# Minibinder variants against a cystatin domain-containing protein

The binder covers a patch of loops, short stretches of helix and strand edges on a cystatin domain-containing protein from Unidentata. It is a helical minibinder of 77 residues and approaches this surface with its second and third helices.

Target sequence: MFFGWRETSLLCFLLLYGVPNPSTGAPGQFPNSLIRPGAPFPVKTSDPNVQRAARLGVYRYNNRSNDIFLFKESRINNATEQIVEGVIYRLNVDIRRTECRKGIPHPNLDRCAFQKEKMLNKKLTCDFEVWFTPGEQNVHIPVMLCR

Starting binder: DVEALLEEAQELYERLERIRSDSELPDIEMEDLEEIIAALEEILEEGREGSPEAQRIIRAFAEQVYYLRQRVEREAQ

Structure prediction before any mutation:
């Protein structure tokens, strides 16, 4: 078995994408990167980054919960953003039990309907802190408090 | 059978109460069992366990009690 075609593919990738990029600046450095943490400030709950942060909190809740049903955000009550080393979102979010069960690989919460029976329609109010660190994207969720 | 499920939920609740000293199980699970127990008692008291609505609720609670029991047994090991 010869993997030369794989090696060739990698070379083609690199050669095809030898894209120069506009430099960030003349001294090549990050521009004046003396960034101080800002104060927290309100952001719209409709902000796509707030919605993404809420969903990430929900994934963390579902991963830790002992409920067979997956929960989904039903309302983002408020949100703040704080510039630190990266960005921290602090959210207060209502989450509700859905009809989707755990154990299905690759669940799509957008396709999960909330429970319709009143006795099954559990709501929790959660405080999430969702921290997007700079660089390689790791998302940290240092706070998840649901009640 | 609704009465059997109620007994199972009550037994699981009592078991969680006895092992709660480690507190690795959040209070949410015990509150869930309390709500399940209360709901099943209400269904029985009203005599409506045969209705389609109650049947859907009972089946969902049966799945929940079973799932929680499996999690508790795994963590107790």
């Amino acid at each position: 078995m010869f993997f030369g075609w794989r090696e060739t593919s990698l070379l083609c990738f690199l050669l095809l994408y030898g894209v120069p990029n506009p430099s960030t600046g003349a001294p090549g450095q990050f521009p004046n990167s003396l960034i101080r943490p800002g104060a927290p400030f309100p952001v719209k709950t409709s902000d796509p980054n707030v919605q993404r942060a809420a969903r990430l909190g929900v994934y963390r809740y579902n991963n830790r919960s002992n409920d067979i049903f997956l929960f989904k955000e039903s309302r983002i009550n408020n949100a703040t953003e704080q510039i630190v080393e990266g960005v921290i979102y602090r959210l207060n979010v209502d989450i509700r039990r859905t009809e989707c069960r755990k154990g299905i690989p690759h669940p799509n919460l957008d396709r999960c309907a909330f429970q319709k029976e009143k006795m099954l329609n559990k709501k929790l109010t959660c405080d999430f802190e969702v921290w997007f660190t700079p660089g390689e994207q790791n998302v940290h969720i240092p706070v998840m408090l649901c009640r | 059978d609704v009465e059997a499920l109620l007994e199972e939920a009550q037994e699981l609740y009592e078991r969680l109460e006895r092992i709660r000293s480690d507190s690795e199980l959040p209070d949410i699970e015990m509150e869930d069992l309390e709500e399940i127990i209360a709901a099943l008692e209400e269904i029985l008291e009203e005599g409506r366990e045969g209705s389609p609505e109650a049947q859907r609720i009972i089946r969902a609670f049966a799945e929940q009690v079973y799932y929680l029991r499996q999690r508790v047994e795994r963590e107790a090991q």

On the target, one end of the patch is a loop carrying Asn66, Asp67, Ile68 and Phe69, with Arg97, Arg101 and Lys102 nearby. The other end offers hydrophobic Met119 and Leu120, flanked by Glu117 and Lys122.

All structures and binding effects described here are computational predictions, not measurements. Each candidate applies one or more swaps to the best design so far and is compared with it.

## 1. E63I

Binder Glu63, in helix 3, lies against target Arg101 and forms a salt bridge with it. With isoleucine here, the predicted effect is strongly negative, and the binder has no reliable placement. Losing the charge pair may contribute, but there are no dependable contacts to confirm this.

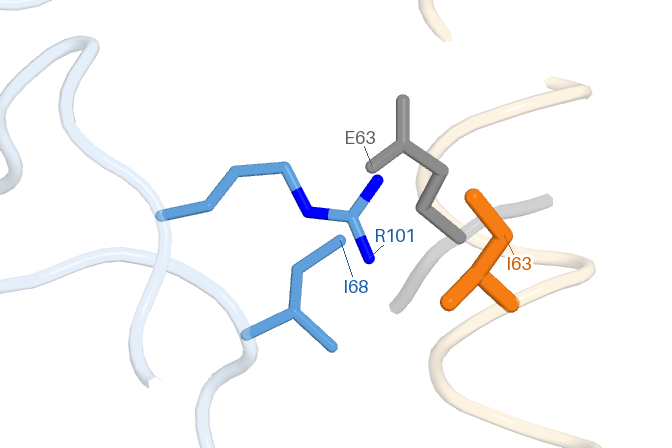
E63I near target Ile68 and Arg101, with the old side chain gray, the new one orange and target residues blue. Dashes in these pictures mark polar contacts in a single prediction; a bond that most other predictions lack is treated as absent in the text.

## 2. R48K/F61Y

Binder Arg48, in a loop, only grazes target Met119, while Phe61 in helix 3 rests on target Met119 and Leu120. The candidate ranks worse. Lys48 makes no lasting contact. Tyr61 keeps Leu120 and hydrogen-bonds to the Met119 backbone, but binder Asp32 loses its salt bridge to target Arg97. A hydroxyl may suit this hydrophobic spot poorly, although the swaps are not separated.

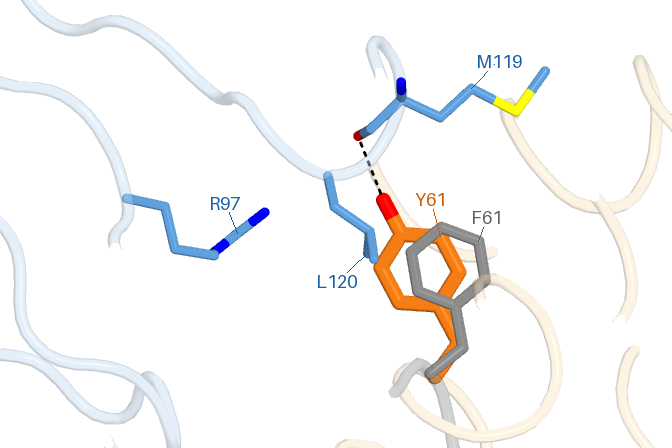
F61Y with target Arg97, Met119 and Leu120.

## 3. Q64Y

Binder Gln64, in helix 3, lies along target Asp67 and Ile68, hydrogen-bonding to Asp67 and to the Ile68 backbone. The modelled interface deteriorates. Tyrosine touches target Ile68 and Leu120 but makes neither bond, the binder shifts, and its Glu29 lets go of target Asn66. The rigid ring probably does not fit the original arrangement.

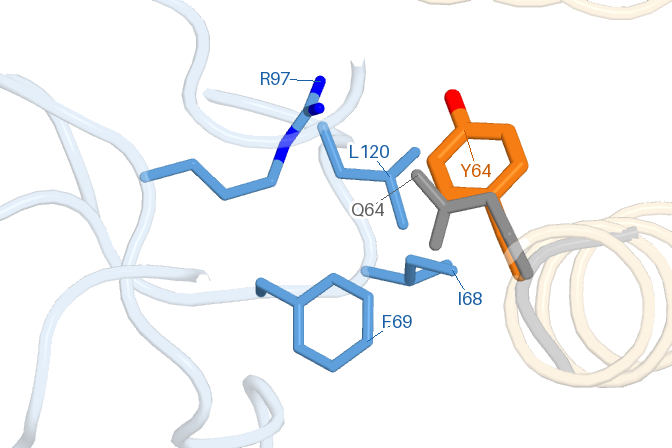
Q64Y with target Ile68, Phe69, Arg97 and Leu120, the old binder laid onto the new pose.

## 4. A39V/E63Y

Binder Ala39, in helix 2, touches target Met119, and binder Glu63 pairs with target Arg101. This candidate ranks far worse, with no trustworthy binding position. The salt-bridging group is again removed, but the result cannot be assigned to either swap alone.

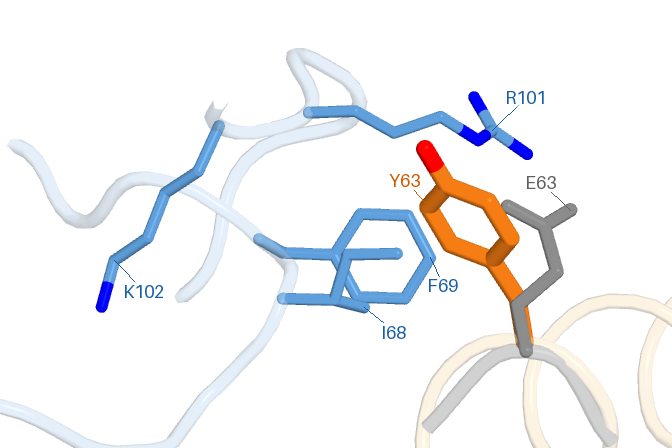
E63Y near target Ile68, Arg101 and Lys102, the variant laid onto the earlier design's pose.

## 5. A39V/I43M

Both swaps lie in binder helix 2, where Ala39 contacts target Met119 and Ile43 just brushes it. The ranking is essentially unchanged, and the starting design is kept. Val39 still meets Met119, Met43 makes no steady contact, and binder Glu42 and Phe61 lose touch with Met119. Valine appears tolerable here, which points to E63Y as the likelier problem in candidate 4.

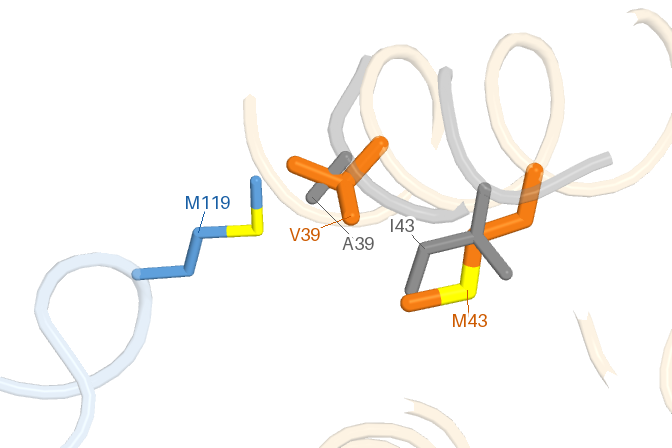
A39V/I43M beside target Met119.

## 6. A39R/L68A

Binder Ala39 sits against target Met119, and Leu68 in helix 3 against target Asn66. The modelled interface deteriorates sharply. Arg39 still reaches Met119, but Ala68 no longer holds the target, and the salt bridge to target Arg97 passes from binder Asp32 to Glu35. Crowding at Met119 and reduced cover of Asn66 are both plausible causes.

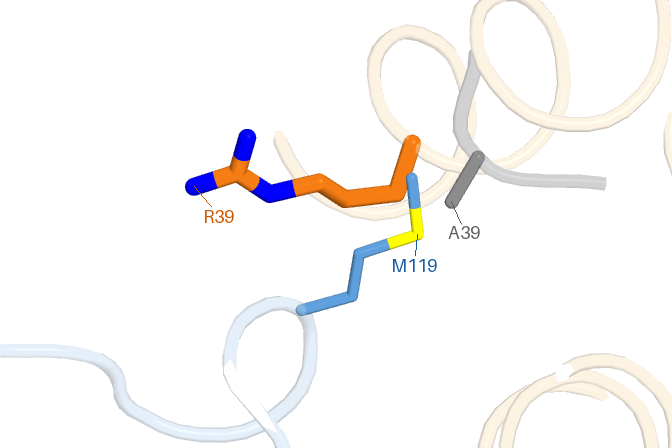
A39R beside target Met119.

## 7. A39L/Q64S

These swaps replace binder Ala39, next to target Met119, and Gln64, which hydrogen-bonds to the target loop at Asp67 and Ile68. The predicted effect is strongly negative, and the binder's position becomes uncertain. Serine may be too short to reach the loop, and leucine may be too large for its site.

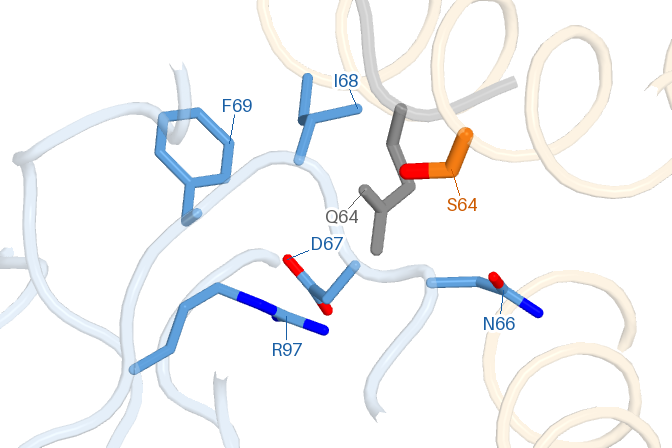
Q64S with target Asn66, Asp67, Ile68, Phe69 and Arg97.

## 8. E63G/L68A

In binder helix 3, Glu63 pairs with target Arg101 and Leu68 leans on target Asn66. The candidate ranks much worse. Gly63 scarcely reaches target Ile68, Ala68 has no lasting partner, and binder Asp32 loses its salt bridge to target Arg97. Both swaps remove contact surface, and glycine may also destabilize the helix.

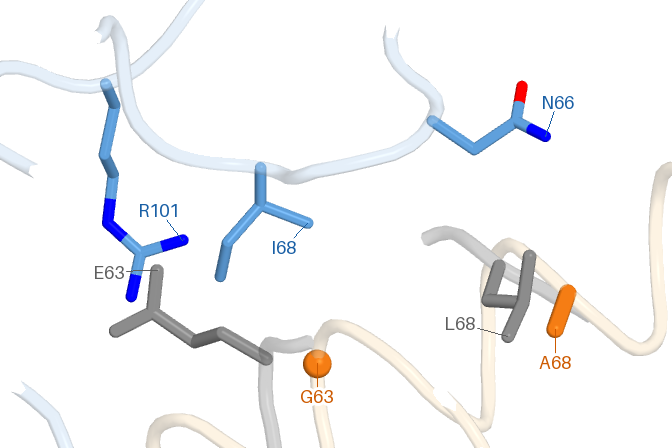
E63G/L68A with target Asn66, Ile68 and Arg101.

## 9. L25F/D32N

Binder Leu25, in the loop before helix 2, lightly touches target Asn66. Asp32, in helix 2, forms salt bridges with target Arg97 and Lys122 but also lies near the like-charged target Asp67. The modelled interface improves, and both swaps are carried forward.

Phe25 settles against Asn66, although binder Leu68 loses that contact. Asn32 stays against Lys122 and hydrogen-bonds to it. A neutral amide plausibly relieves repulsion from Asp67 while the ring adds contact area, but their separate contributions are unknown.

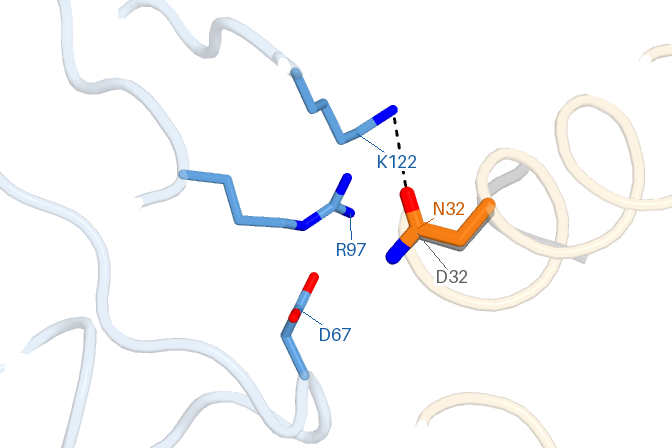
D32N with target Asp67, Arg97 and Lys122.

## 10. E35W

In the new best design, binder Glu35 in helix 2 forms a salt bridge with target Lys122. Tryptophan in its place ranks worse. It lies against target Met119 and Lys122 and hydrogen-bonds to the Met119 backbone, while binder Phe25 leaves target Asn66. The added bulk apparently does not repay the lost charge pair and the rearrangement.

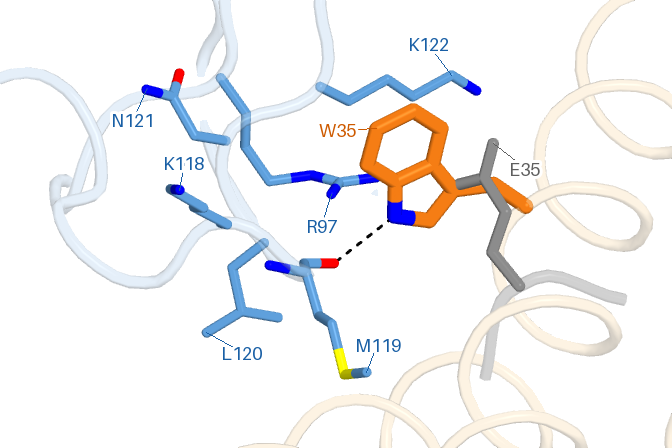
E35W with target Arg97, Met119, Leu120 and Lys122.

## 11. P26L/E63V

Binder Pro26, at the start of helix 2, has no steady partner on the target, and Glu63 pairs with target Arg101. The predicted effect is neutral, and neither swap is kept. Leu26 remains out of contact, Val63 rests on target Ile68 and Arg101, and binder Phe25 moves from target Asn66 to Tyr61, Arg64 and Ser65.

The salt bridge is therefore dispensable in this setting, perhaps because the new contacts compensate. The contacts do not explain why the similar isoleucine fares so poorly in the starting design.

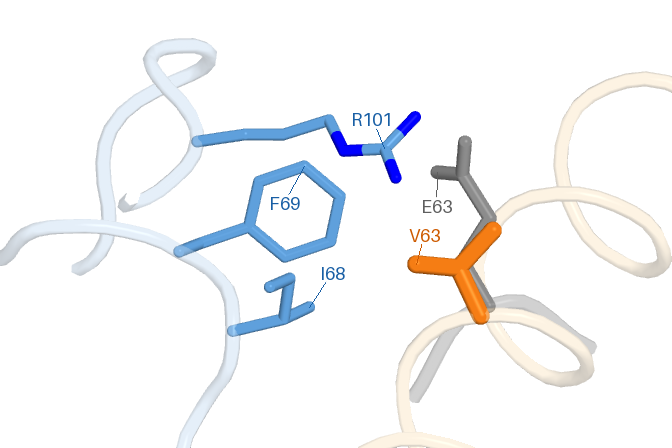
E63V with target Ile68, Phe69 and Arg101.

## 12. Q64Y

This swap returns, now in the design carrying L25F/D32N, where binder Gln64 still hydrogen-bonds to target Asp67 and the Ile68 backbone. The modelled interface deteriorates markedly. Tyrosine touches only Asp67, and binder Ala60 and Tyr67 lose contact with target Leu120 and Asp67, respectively. As before, the ring seems to disturb how the binder sits.

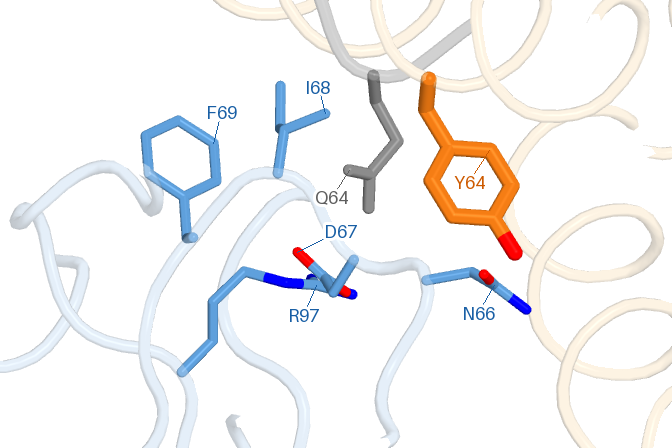
Q64Y with target Asn66, Asp67, Ile68, Phe69 and Arg97.

## 13. A39I/E53Y

Binder Ala39 contacts target Met119, while Glu53 in helix 3 sits at the edge of target Glu117. The candidate ranks far worse and adopts no dependable pose. Both swaps add bulk at the same end of the interface, and either could be responsible.

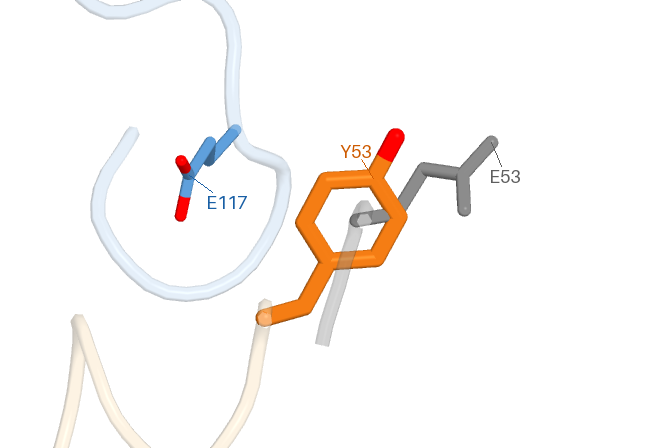
E53Y near target Glu117.

## 14. I57L/E63K

Binder Ile57, in helix 3, nestles among target Glu117, Met119 and Leu120, and Glu63 pairs with target Arg101. The predicted effect is strongly negative. The binder takes a different pose, with Leu57 on target Phe30 and Lys63 on target Pro134. In the original pose lysine would face the positive Arg101, a likely repulsion, although leucine's altered shape may also matter.

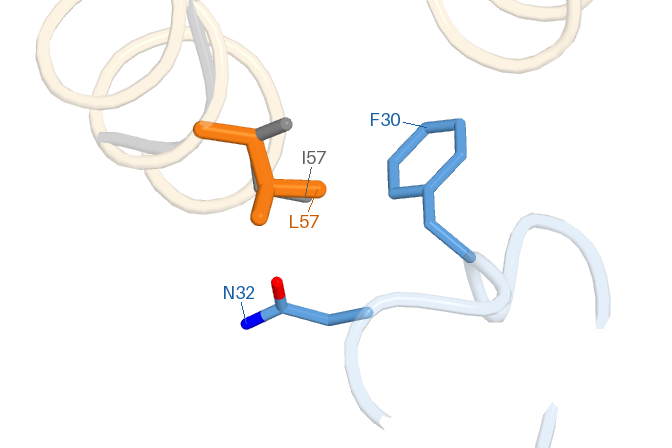
I57L with target Phe30 and Asn32, the old binder laid onto the new pose.

## 15. Q64M

Binder Gln64 touches target Ile68 and hydrogen-bonds to its backbone and to target Asp67. With methionine, the predicted effect is positive, and the swap is carried forward. Met64 lies against target Phe69 and Arg97, and binder Ile28 gains contact with target Leu124. The hydrogen bonds are evidently replaceable: a flexible chain of similar length can probably fill the space in a way that tyrosine cannot.

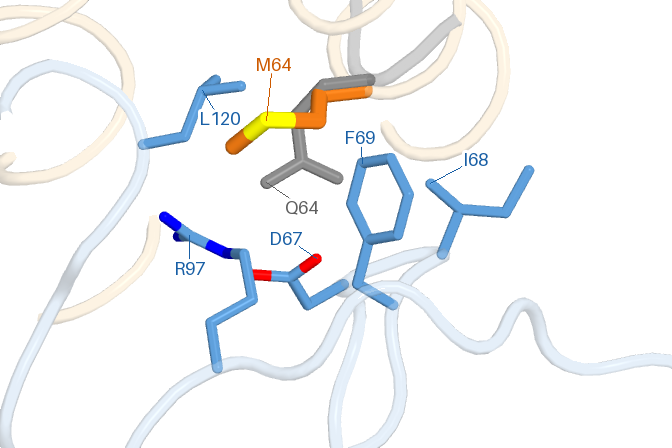
Q64M with target Asp67, Ile68, Phe69, Arg97 and Leu120.

## 16. F61M/Y67D

In binder helix 3, Phe61 now rests on target Leu120, and Tyr67 spans target Asn66, Asp67, Ile68 and Lys102. The candidate ranks worse. Met61 reaches both Met119 and Leu120, but the new aspartate touches only Ile68, and binder Arg71 loses its hydrogen bond to Asn66. Trading a broad ring for a negative charge near target Asp67 is the likelier cost.

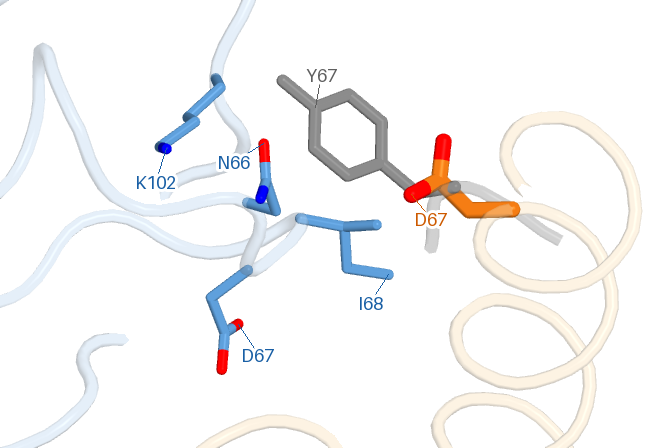
Y67D with target Asn66, Asp67, Ile68 and Lys102.

## 17. M64A

Binder Met64 lies against target Phe69 and Arg97. When it is shortened to alanine, the modelled interface deteriorates severely and no clear placement remains. This single swap suggests that the position needs enough length to reach the target, in line with the serine in candidate 7.

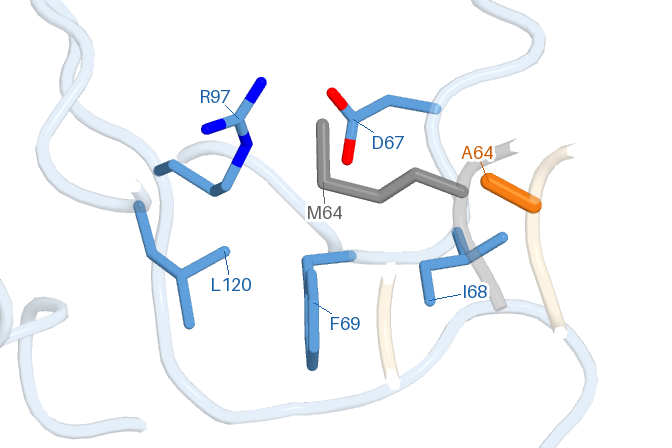
M64A with target Asp67, Ile68, Phe69, Arg97 and Leu120.

## 18. E53F/Y67R

Binder Glu53 is close to the like-charged target Glu117, and Tyr67 covers target Asn66, Asp67, Ile68 and Lys102. The predicted effect is strongly negative. Phe53 contacts Glu117, but binder Arg56 loses its salt bridge to that residue, and Arg67 retains only Ile68. Any relief of repulsion seems outweighed by these losses, though the swaps cannot be judged separately.

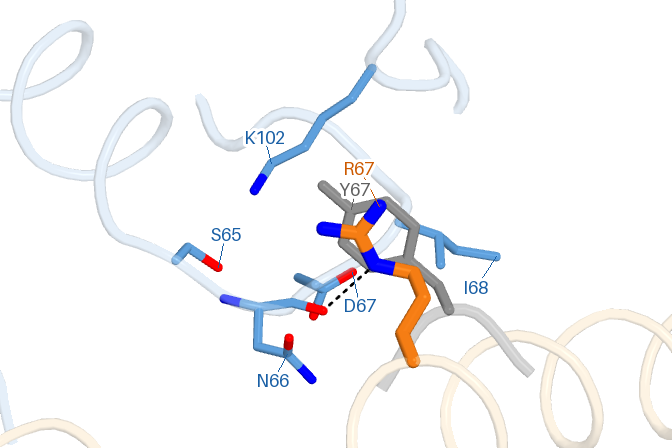
Y67R with target Ser65, Asn66, Asp67, Ile68 and Lys102.

## 19. F61M/M64Q

Binder Phe61 contacts target Leu120, and Met64 contacts target Phe69 and Arg97. The candidate ranks better, and both swaps are kept. Met61 meets Met119 as well as Leu120, and the restored Gln64 lies against Phe69 without its earlier hydrogen bonds. Binder Glu24 gains a salt bridge with target Arg64, and Phe25 contacts target Tyr61 and Arg64.

This design differs from candidate 9 only by F61M and ranks above it by way of candidate 15. That supports a benefit from Met61, perhaps because a flexible chain adapts better to the hydrophobic pair.

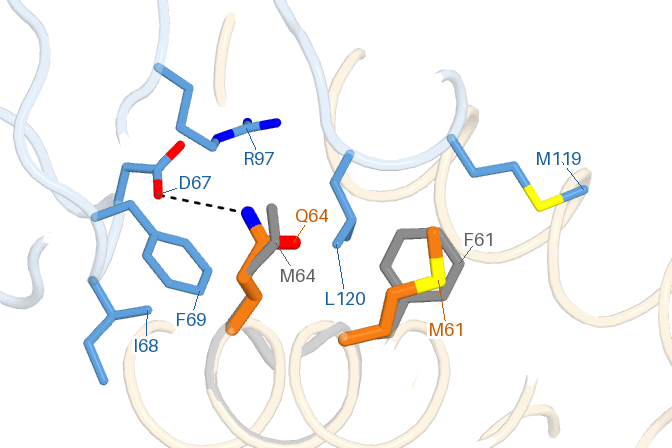
F61M/M64Q with target Phe69, Arg97, Met119 and Leu120.

## The best design

Candidate 19 is the best overall. It carries L25F/D32N/F61M relative to the start, ranks far better than the starting design, and has a confidently predicted interface.

Final binder: DVEALLEEAQELYERLERIRSDSEFPDIEMENLEEIIAALEEILEEGREGSPEAQRIIRAMAEQVYYLRQRVEREAQ

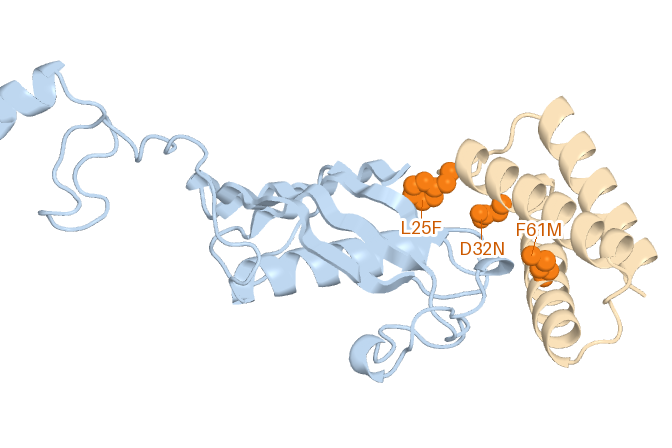
The whole final complex, with the target pale blue, the binder pale orange and the side chains that differ from the start as orange spheres.

## What the target wants from a binder

The predictions favor hydrophobic cover of target Met119 and Leu120, supplied by binder Ala39, Ile43, Ile57, Ala60 and Met61. A flexible methionine suits position 61. Position 39 is best kept small: valine can be tolerated, while larger residues appear only in poorly ranked pairs.

Along the target loop from Asn66 to Phe69, the predictions favor glutamine or methionine at binder position 64 and the broad ring of Tyr67, with Glu29, Leu68 and Arg71 surrounding target Asn66. At the edge, binder Phe25, introduced together with Asn32, lies against target Tyr61, Arg64, Ser65 and Met144, while Ile28 covers target Leu124 and Cys146.

Charge pairs border these contacts. Binder Glu24 meets target Arg64, Glu31 and Glu35 meet Lys122, Arg56 meets Glu117, and Glu63 meets Arg101, although valine can stand in at 63 in one setting. Binder position 32, which starts near target charges of both signs, appears well served by a neutral amide.

The predictions disfavor tyrosine or alanine at binder position 64 and tryptophan at 35. On the weaker evidence of paired swaps, they also argue against serine at 64, tyrosine at 61, glycine, tyrosine or lysine at 63, aromatic rings at 53, charged residues at 67 and alanine at 68.